The target is a bacterial peptidyl-prolyl cis-trans isomerase.

Target sequence: MAEITTESGLIYEDVTPGTGDEAKAGQRVSVHYTGWLTDGTKFDSSKDRNDPFAFPLGAGHVIKGWDEGVQGMKTGGVRKLTIPPHLGYGARGAGGVIPPNATLVFEVELLQVS

Starting nanobody, numbered sequentially along the chain: DVQLVESGGGLVQAGGSLRLSCAASGFTVGLYNMYWGRQAPGKGREWVSGIMAKSDTTAYASSVKGRFTISRDNAKNTLYLQMNNLKPEDTALYYCARRGIVSLEDIYWGQGTQVTVSS

Here is the predicted structure of the unmutated complex.
Amino acid sequence: MAEITTESGLIYEDVTPGTGDEAKAGQRVSVHYTGWLTDGTKFDSSKDRNDPFAFPLGAGHVIKGWDEGVQGMKTGGVRKLTIPPHLGYGARGAGGVIPPNATLVFEVELLQVS
Amino acid sequence: DVQLVESGGGLVQAGGSLRLSCAASGFTVGLYNMYWGRQAPGKGREWVSGIMAKSDTTAYASSVKGRFTISRDNAKNTLYLQMNNLKPEDTALYYCARRGIVSLEDIYWGQGTQVTVSS
């Protein structure tokens, strides 16, 4: 509903509130996601691969904006994340896909917490 | 297992052409962002060209734009780099790579194929 800006500069908004288990650091989560640049260019989607993405939350296995932004989601929820460069790929970018100093936009659907 | 195997390198005179191939296994190449990089002796890795998942949107480093063309063939699960008008400064080990954008651990690249451009 409302956009929230955290102290780190992460912006998030729960598009659909979840009703199930809450994702916390130290847990393994499974999600579907789609990512865009601020100009609307889609750069990645697990839905396009029909392949949910699982990772240990809060462990540094994903970009910082995800480790922060997925925490507190509940299963069944969809959260929009707006990730400033310092929580993503910074000035370096990523392999010609993510330009330098890019802000990243994601929609993340939390499928499972274990 | 994800595997990337480059081929098509060799010795070529300046002004010549080569076509590099990157055979992928363990994943569908068209569903992932893919790129070519290169590393000249004694230098760091340089991004050369990329192609986006599904949309076939391409991008090139300024040093190769207009001379190199990235493409893929989904039926063969293979990524290509057509290199035209080669220059001695293009001499490098060329490698293809798949990189996840969210996952910092989901990065794969091959062993590379050597391209040597003589003057």

All structures and binding effects described here are computed predictions, not experimental measurements.

## Trial 1: positions 31 and 35

The binder's Leu31 rests against target Arg49, and its Tyr35 grazes target Gly95. What happens with aspartate in place of Leu31 and phenylalanine in place of Tyr35?

Predicted binding is reduced, so the starting sequence remains the working design. No reliable bound structure emerges to show which substitution is responsible.

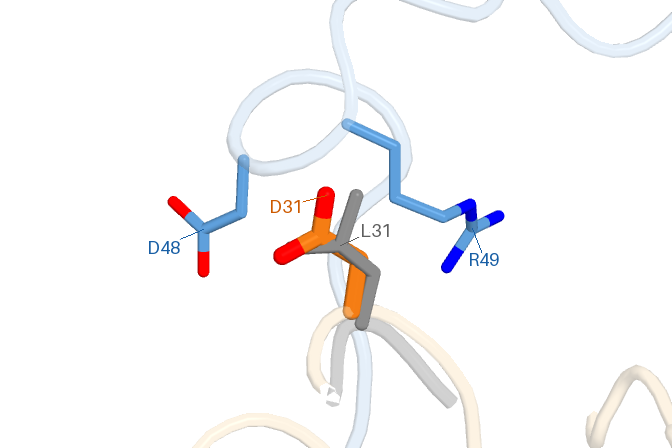
Aspartate (orange) in place of Leu31 (gray) is shown beside target Asp48 and Arg49 (blue). These views use one predicted model apiece and draw its polar contacts as dashes; the text goes by what most predictions agree on, which may be fewer bonds.

## Trial 2: position 102

Val102, in the binder's CDR3 loop, sits among target Tyr33, Val62, Trp66 and Phe106 and shares a backbone hydrogen bond with target Ile63. How does leucine in place of Val102 fare?

It is computed to be strongly unfavorable and is dropped. The binder cannot be placed with confidence; this largely aromatic pocket probably fits compact, branched valine too closely to admit a longer side chain.

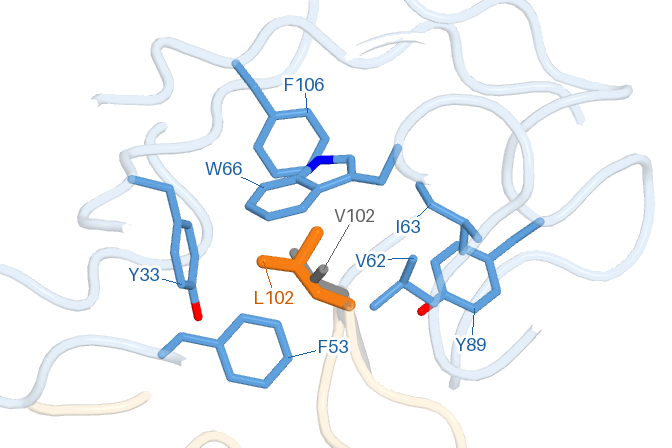
Leucine in place of Val102 is shown among target Tyr33, Val62, Ile63, Trp66 and Phe106.

## Trial 3: positions 33 and 52

Binder Asn33 hydrogen-bonds to the backbone of target Phe43 and touches Val97, while binder Met52 lies against target Thr41 and Phe43. What follows from tyrosine in place of Asn33 and leucine in place of Met52?

The modelled interface improves, and both enter the working design. The new tyrosine hydrogen-bonds to the target's Gly95 backbone and touches Val97, and the leucine meets Phe43 and Val97. Binder Lys54 also gains a salt bridge to target Asp48. A closer fit around Val97 may help, though neither substitution is tested alone.

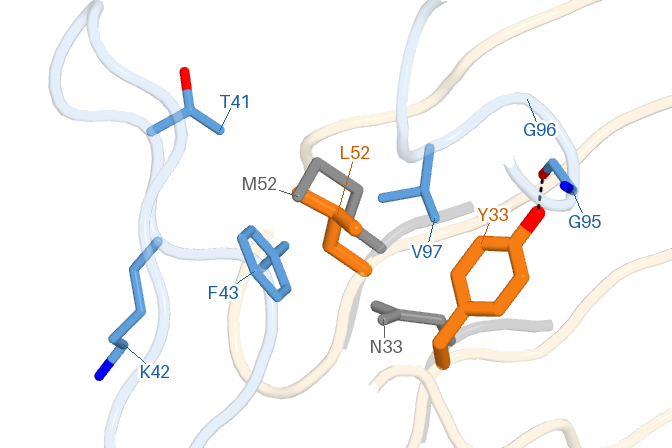
Tyrosine in place of Asn33 and leucine in place of Met52 appear with target Phe43, Gly95 and Val97.

## Trial 4: positions 31 and 102

Binder Leu31 touches target Arg49, and binder Val102 occupies the aromatic pocket. What about arginine in place of Leu31 with tyrosine in place of Val102?

This variant is predicted to bind far worse and is set aside, with no dependable pose. Tyrosine may overfill the pocket, consistent with trial 2, and arginine may repel Arg49.

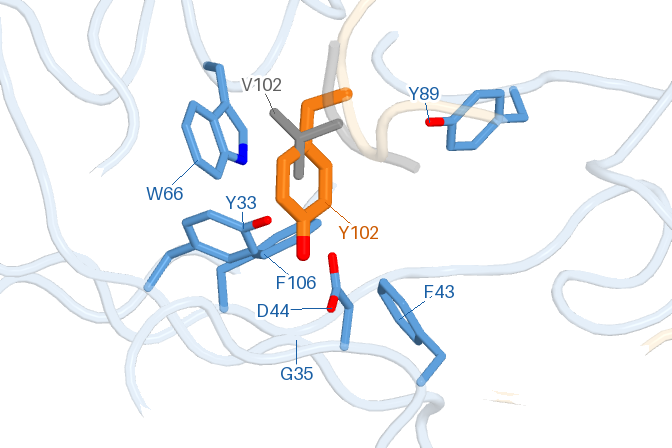
Tyrosine in place of Val102 is shown with target Tyr33, Phe43, Trp66, Tyr89 and Phe106.

## Trial 5: position 31

Leu31, in the binder's CDR1 loop, leans on target Arg49. Does tyrosine in place of Leu31 make a difference?

Predicted binding is essentially unchanged, and leucine stays. Tyrosine touches target Asp48 and Arg49 and hydrogen-bonds to Arg49 through its backbone, but binder Lys54 loses its salt bridge. These shifts may cancel or simply matter little.

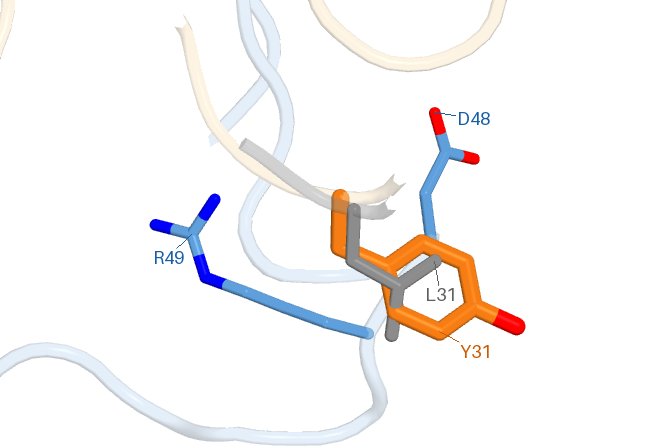
Tyrosine in place of Leu31 appears beside target Asp48 and Arg49.

## Trial 6: positions 32 and 33

Binder Tyr32 lies against target Arg49, while binder Tyr33 engages target Gly95 and Val97. What comes of aspartate in place of Tyr32 and leucine in place of Tyr33?

The modelled interface deteriorates sharply, and both tyrosines stay. The binding arrangement becomes uncertain. Losing both rings and the hydrogen bond to Gly95 is a plausible cause, but the effects cannot be separated.

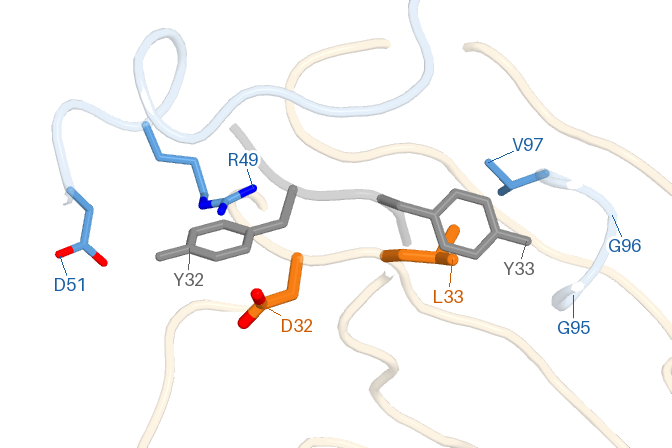
Aspartate in place of Tyr32 and leucine in place of Tyr33 appear with target Arg49, Asp51, Gly95 and Val97.

## Trial 7: position 99

The binder's Arg99 only brushes target Tyr89, Ala94 and Gly95. What is the effect of glycine in place of Arg99?

The substitution is computed to be unfavorable, so arginine remains. Glycine makes no lasting target contact, and binder Ile101 loses touch with target Asp44. Glycine's flexibility may loosen CDR3, which would explain how a residue with so little contact can matter.

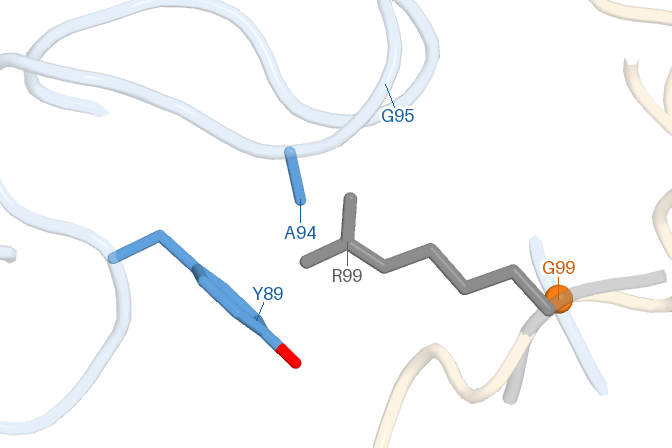
Glycine in place of Arg99 is shown near target Tyr89, Ala94 and Gly95.

## Trial 8: positions 32 and 52

Binder Tyr32 meets target Arg49, and binder Leu52 covers target Phe43 and Val97. How does the design respond to leucine in place of Tyr32 and threonine in place of Leu52?

Predicted binding is greatly reduced, and neither is kept. No trustworthy complex results. Leucine lacks a flat face for Arg49 and threonine offers less nonpolar surface, so either could contribute.

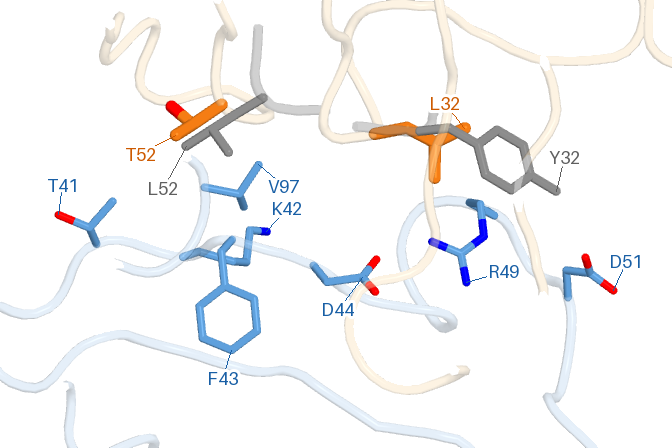
Leucine in place of Tyr32 and threonine in place of Leu52 appear with target Phe43, Arg49 and Val97.

## Trial 9: positions 54 and 101

Binder Lys54 forms a salt bridge with target Asp48. Binder Ile101 touches target Phe43, Asp44 and Ile98, and its backbone hydrogen-bonds to Tyr89. What do leucine in place of Lys54 and leucine in place of Ile101 do?

The variant is predicted to bind about equally well, so the working design stands. Leu54 touches Asp48 without a salt bridge. Leu101 keeps Phe43 and Ile98 and adds target Val97, but loses Asp44 and the Tyr89 bond; binder Tyr33 gains contact with target Gly95. Preserved hydrophobic packing may be enough here.

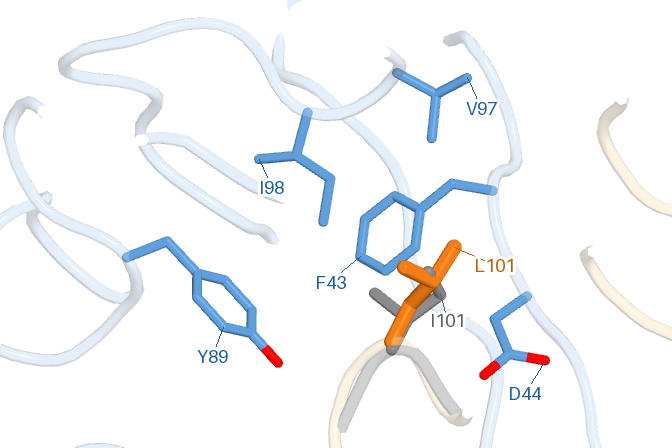
Leucine in place of Ile101 is shown with target Phe43, Asp44, Tyr89, Val97 and Ile98.

## Trial 10: positions 54 and 101

Binder Lys54 still pairs with target Asp48, and binder Ile101 sits against target Phe43, Asp44 and Ile98. What about arginine in place of Lys54 with proline in place of Ile101?

The pair is computed to be highly unfavorable and is discarded, with no credible pose. Arginine preserves the positive charge, making proline the likelier cause.

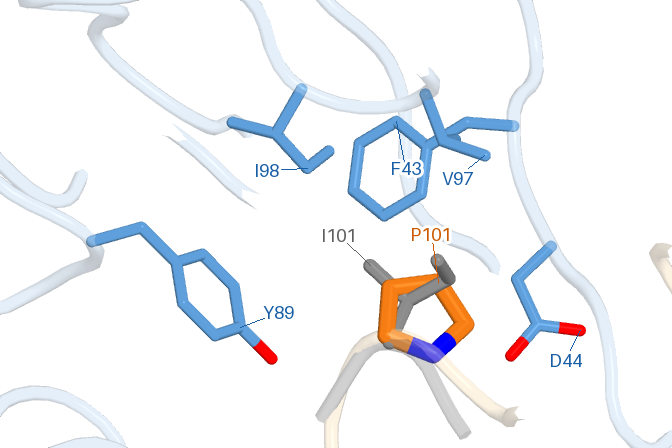
Proline in place of Ile101 appears among target Phe43, Asp44, Tyr89, Val97 and Ile98.

## Trial 11: position 101

Binder Ile101 contacts target Phe43, Asp44 and Ile98 and hydrogen-bonds to Tyr89. What does proline in place of Ile101 do alone?

Predicted binding is again greatly reduced, and isoleucine stays. Proline alone is thus enough to leave the complex poorly defined. Since trial 9 tolerates losing the Tyr89 bond, the likelier problem is that proline's ring distorts the loop and spoils its packing.

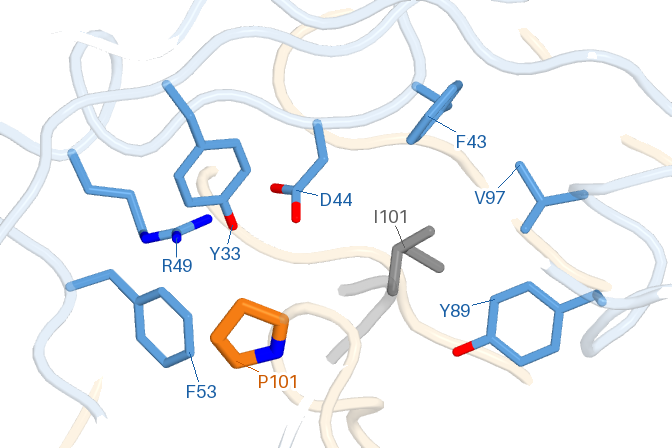
Proline in place of Ile101 is laid onto the earlier design's pose, near target Phe43, Asp44, Tyr89 and Val97.

## Trial 12: positions 32 and 105

Binder Tyr32 contacts target Arg49, and binder Glu105 contacts target His61. What results from tryptophan in place of Tyr32 and threonine in place of Glu105?

Predicted binding is improved, and both are carried forward. Each keeps the same partner, while binder Ile101 gains contact with target Val97. A broader ring may cover Arg49 better, but the contacts do not clearly explain the gain or assign it to either substitution.

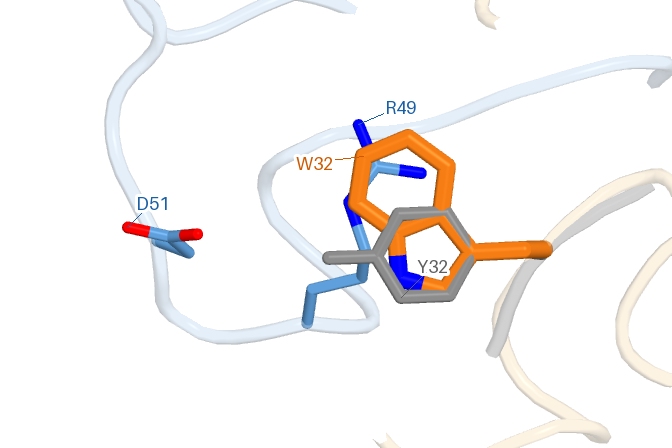
Tryptophan in place of Tyr32 is shown beside target Arg49 and Asp51.

## Trial 13: positions 33 and 54

Binder Tyr33 hydrogen-bonds to target Gly95 and touches Val97, while binder Lys54 pairs with target Asp48. How do phenylalanine in place of Tyr33 and asparagine in place of Lys54 fare?

The modelled interface deteriorates, and neither is adopted. Phenylalanine touches Gly95 and Val97 without the hydrogen bond, asparagine hydrogen-bonds to Asp48, and binder Ile101 loses Val97. The salt bridge disappears without net cost in trials 5 and 9, so the missing hydroxyl is suspected, though not isolated.

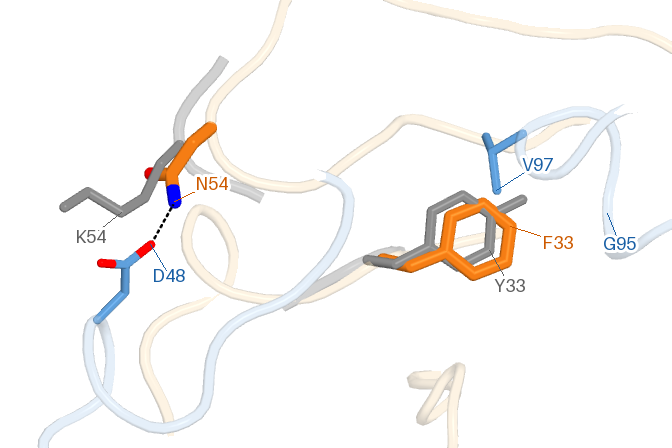
Phenylalanine in place of Tyr33 and asparagine in place of Lys54 appear with target Asp48, Gly95 and Val97.

## Trial 14: positions 31 and 103

Binder Leu31 now both touches target Arg49 and makes a backbone hydrogen bond to it; binder Ser103 abuts target Phe53. What happens with aspartate in place of Leu31 and leucine in place of Ser103?

The variant is predicted to bind much worse and is dropped. Its placement is unreliable. Leucine may crowd Phe53, but Asp31 also features in trial 1 and could share the blame.

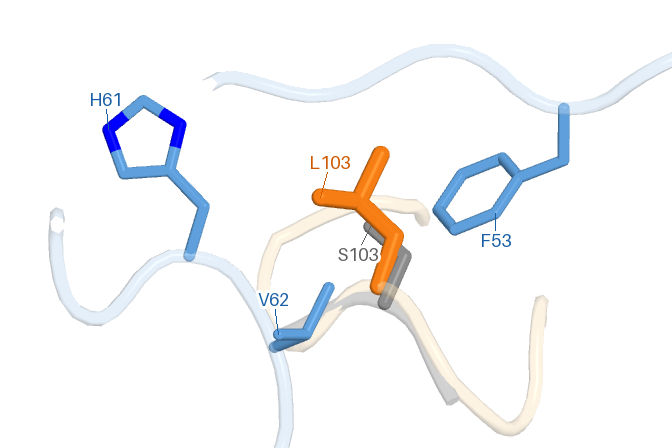
Leucine in place of Ser103 is shown with target Phe53, His61 and Val62.

## Trial 15: position 100

Gly100, in the binder's CDR3, has no consistent contact with the target. What does isoleucine in place of Gly100 do?

It is computed to be favorable and joins the working design. Isoleucine reaches target Tyr33 and Phe53, probably filling vacant space beside their rings. New hydrogen bonds link binder Arg99 to target Tyr89, the binder's Ile101 backbone to target Asp44, and binder Ser103 to the target's His61 backbone. Meanwhile, Ile101 stops packing against Asp44, and binder Val102 loses target Tyr33 and Val62.

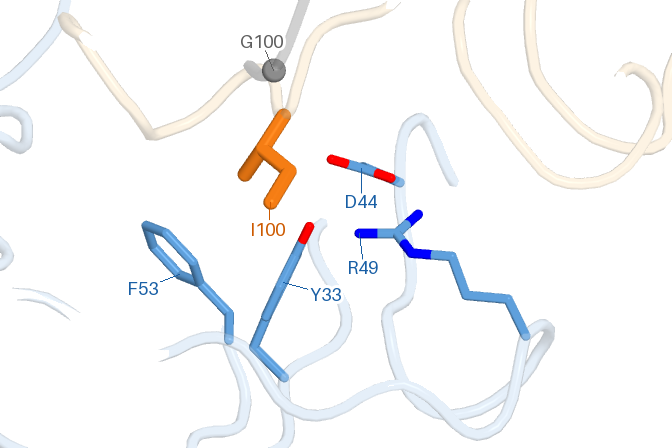
Isoleucine in place of Gly100 appears with target Tyr33, Asp44, Arg49 and Phe53.

## Trial 16: position 52

Leu52, in the binder's CDR2 loop, lies across target Phe43 and Val97. What follows from asparagine in place of Leu52?

Predicted binding is reduced, so leucine stays. Asparagine only skims Val97, and binder Ser103 loses its hydrogen bond to target His61. A polar amide seems poorly matched to this nonpolar patch.

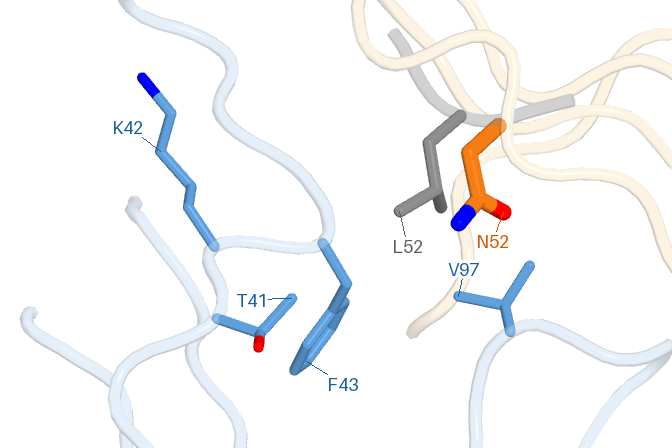
Asparagine in place of Leu52 is shown with target Thr41, Lys42, Phe43 and Val97.

## What the predictions favor

The best design overall is the working design from trial 15: DVQLVESGGGLVQAGGSLRLSCAASGFTVGLWYMYWGRQAPGKGREWVSGILAKSDTTAYASSVKGRFTISRDNAKNTLYLQMNNLKPEDTALYYCARRIIVSLTDIYWGQGTQVTVSS

It carries Trp32, Tyr33, Leu52, Ile100 and Thr105 and is predicted to bind far better than the start, with moderate confidence in the modelled interface.

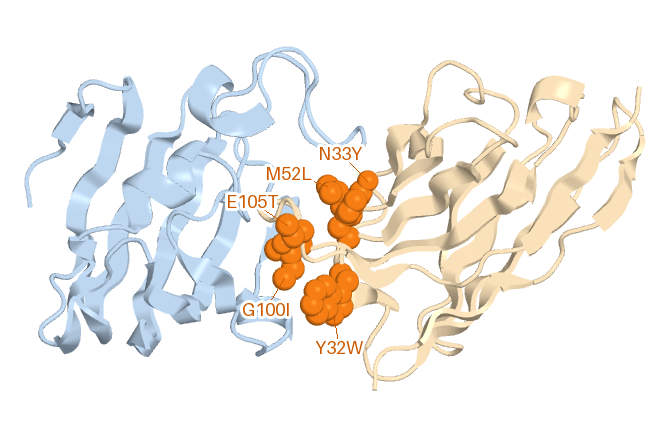
The whole final complex shows the target in pale blue and the binder in pale orange, with side chains that differ from the start as orange spheres.

The predictions favor a closely fitted, hydrophobic CDR3. Binder Ile100 meets target Tyr33 and Phe53, isoleucine or perhaps leucine at 101 meets target Phe43 and Ile98, and a compact valine at 102 sits by target Trp66 and Phe106. Backbone hydrogen bonds tie binder Val102 and Leu104 to target Ile63 and His61, and arginine is preferred to glycine at binder position 99.

Around this loop, they favor an aromatic residue at binder position 32 against target Arg49, tyrosine at 33 reaching the target's Gly95 backbone alongside binder Trp47, and leucine at 52 over target Phe43 and Val97. Binder positions 31 and 54 allow some variation.

The clearest things to avoid in the binder are larger side chains at 102, proline at 101 and small polar residues at 52. Aspartate at 31, nonaromatic residues at 32 and leucine at 103 also look unfavorable, though only on the evidence of paired substitutions.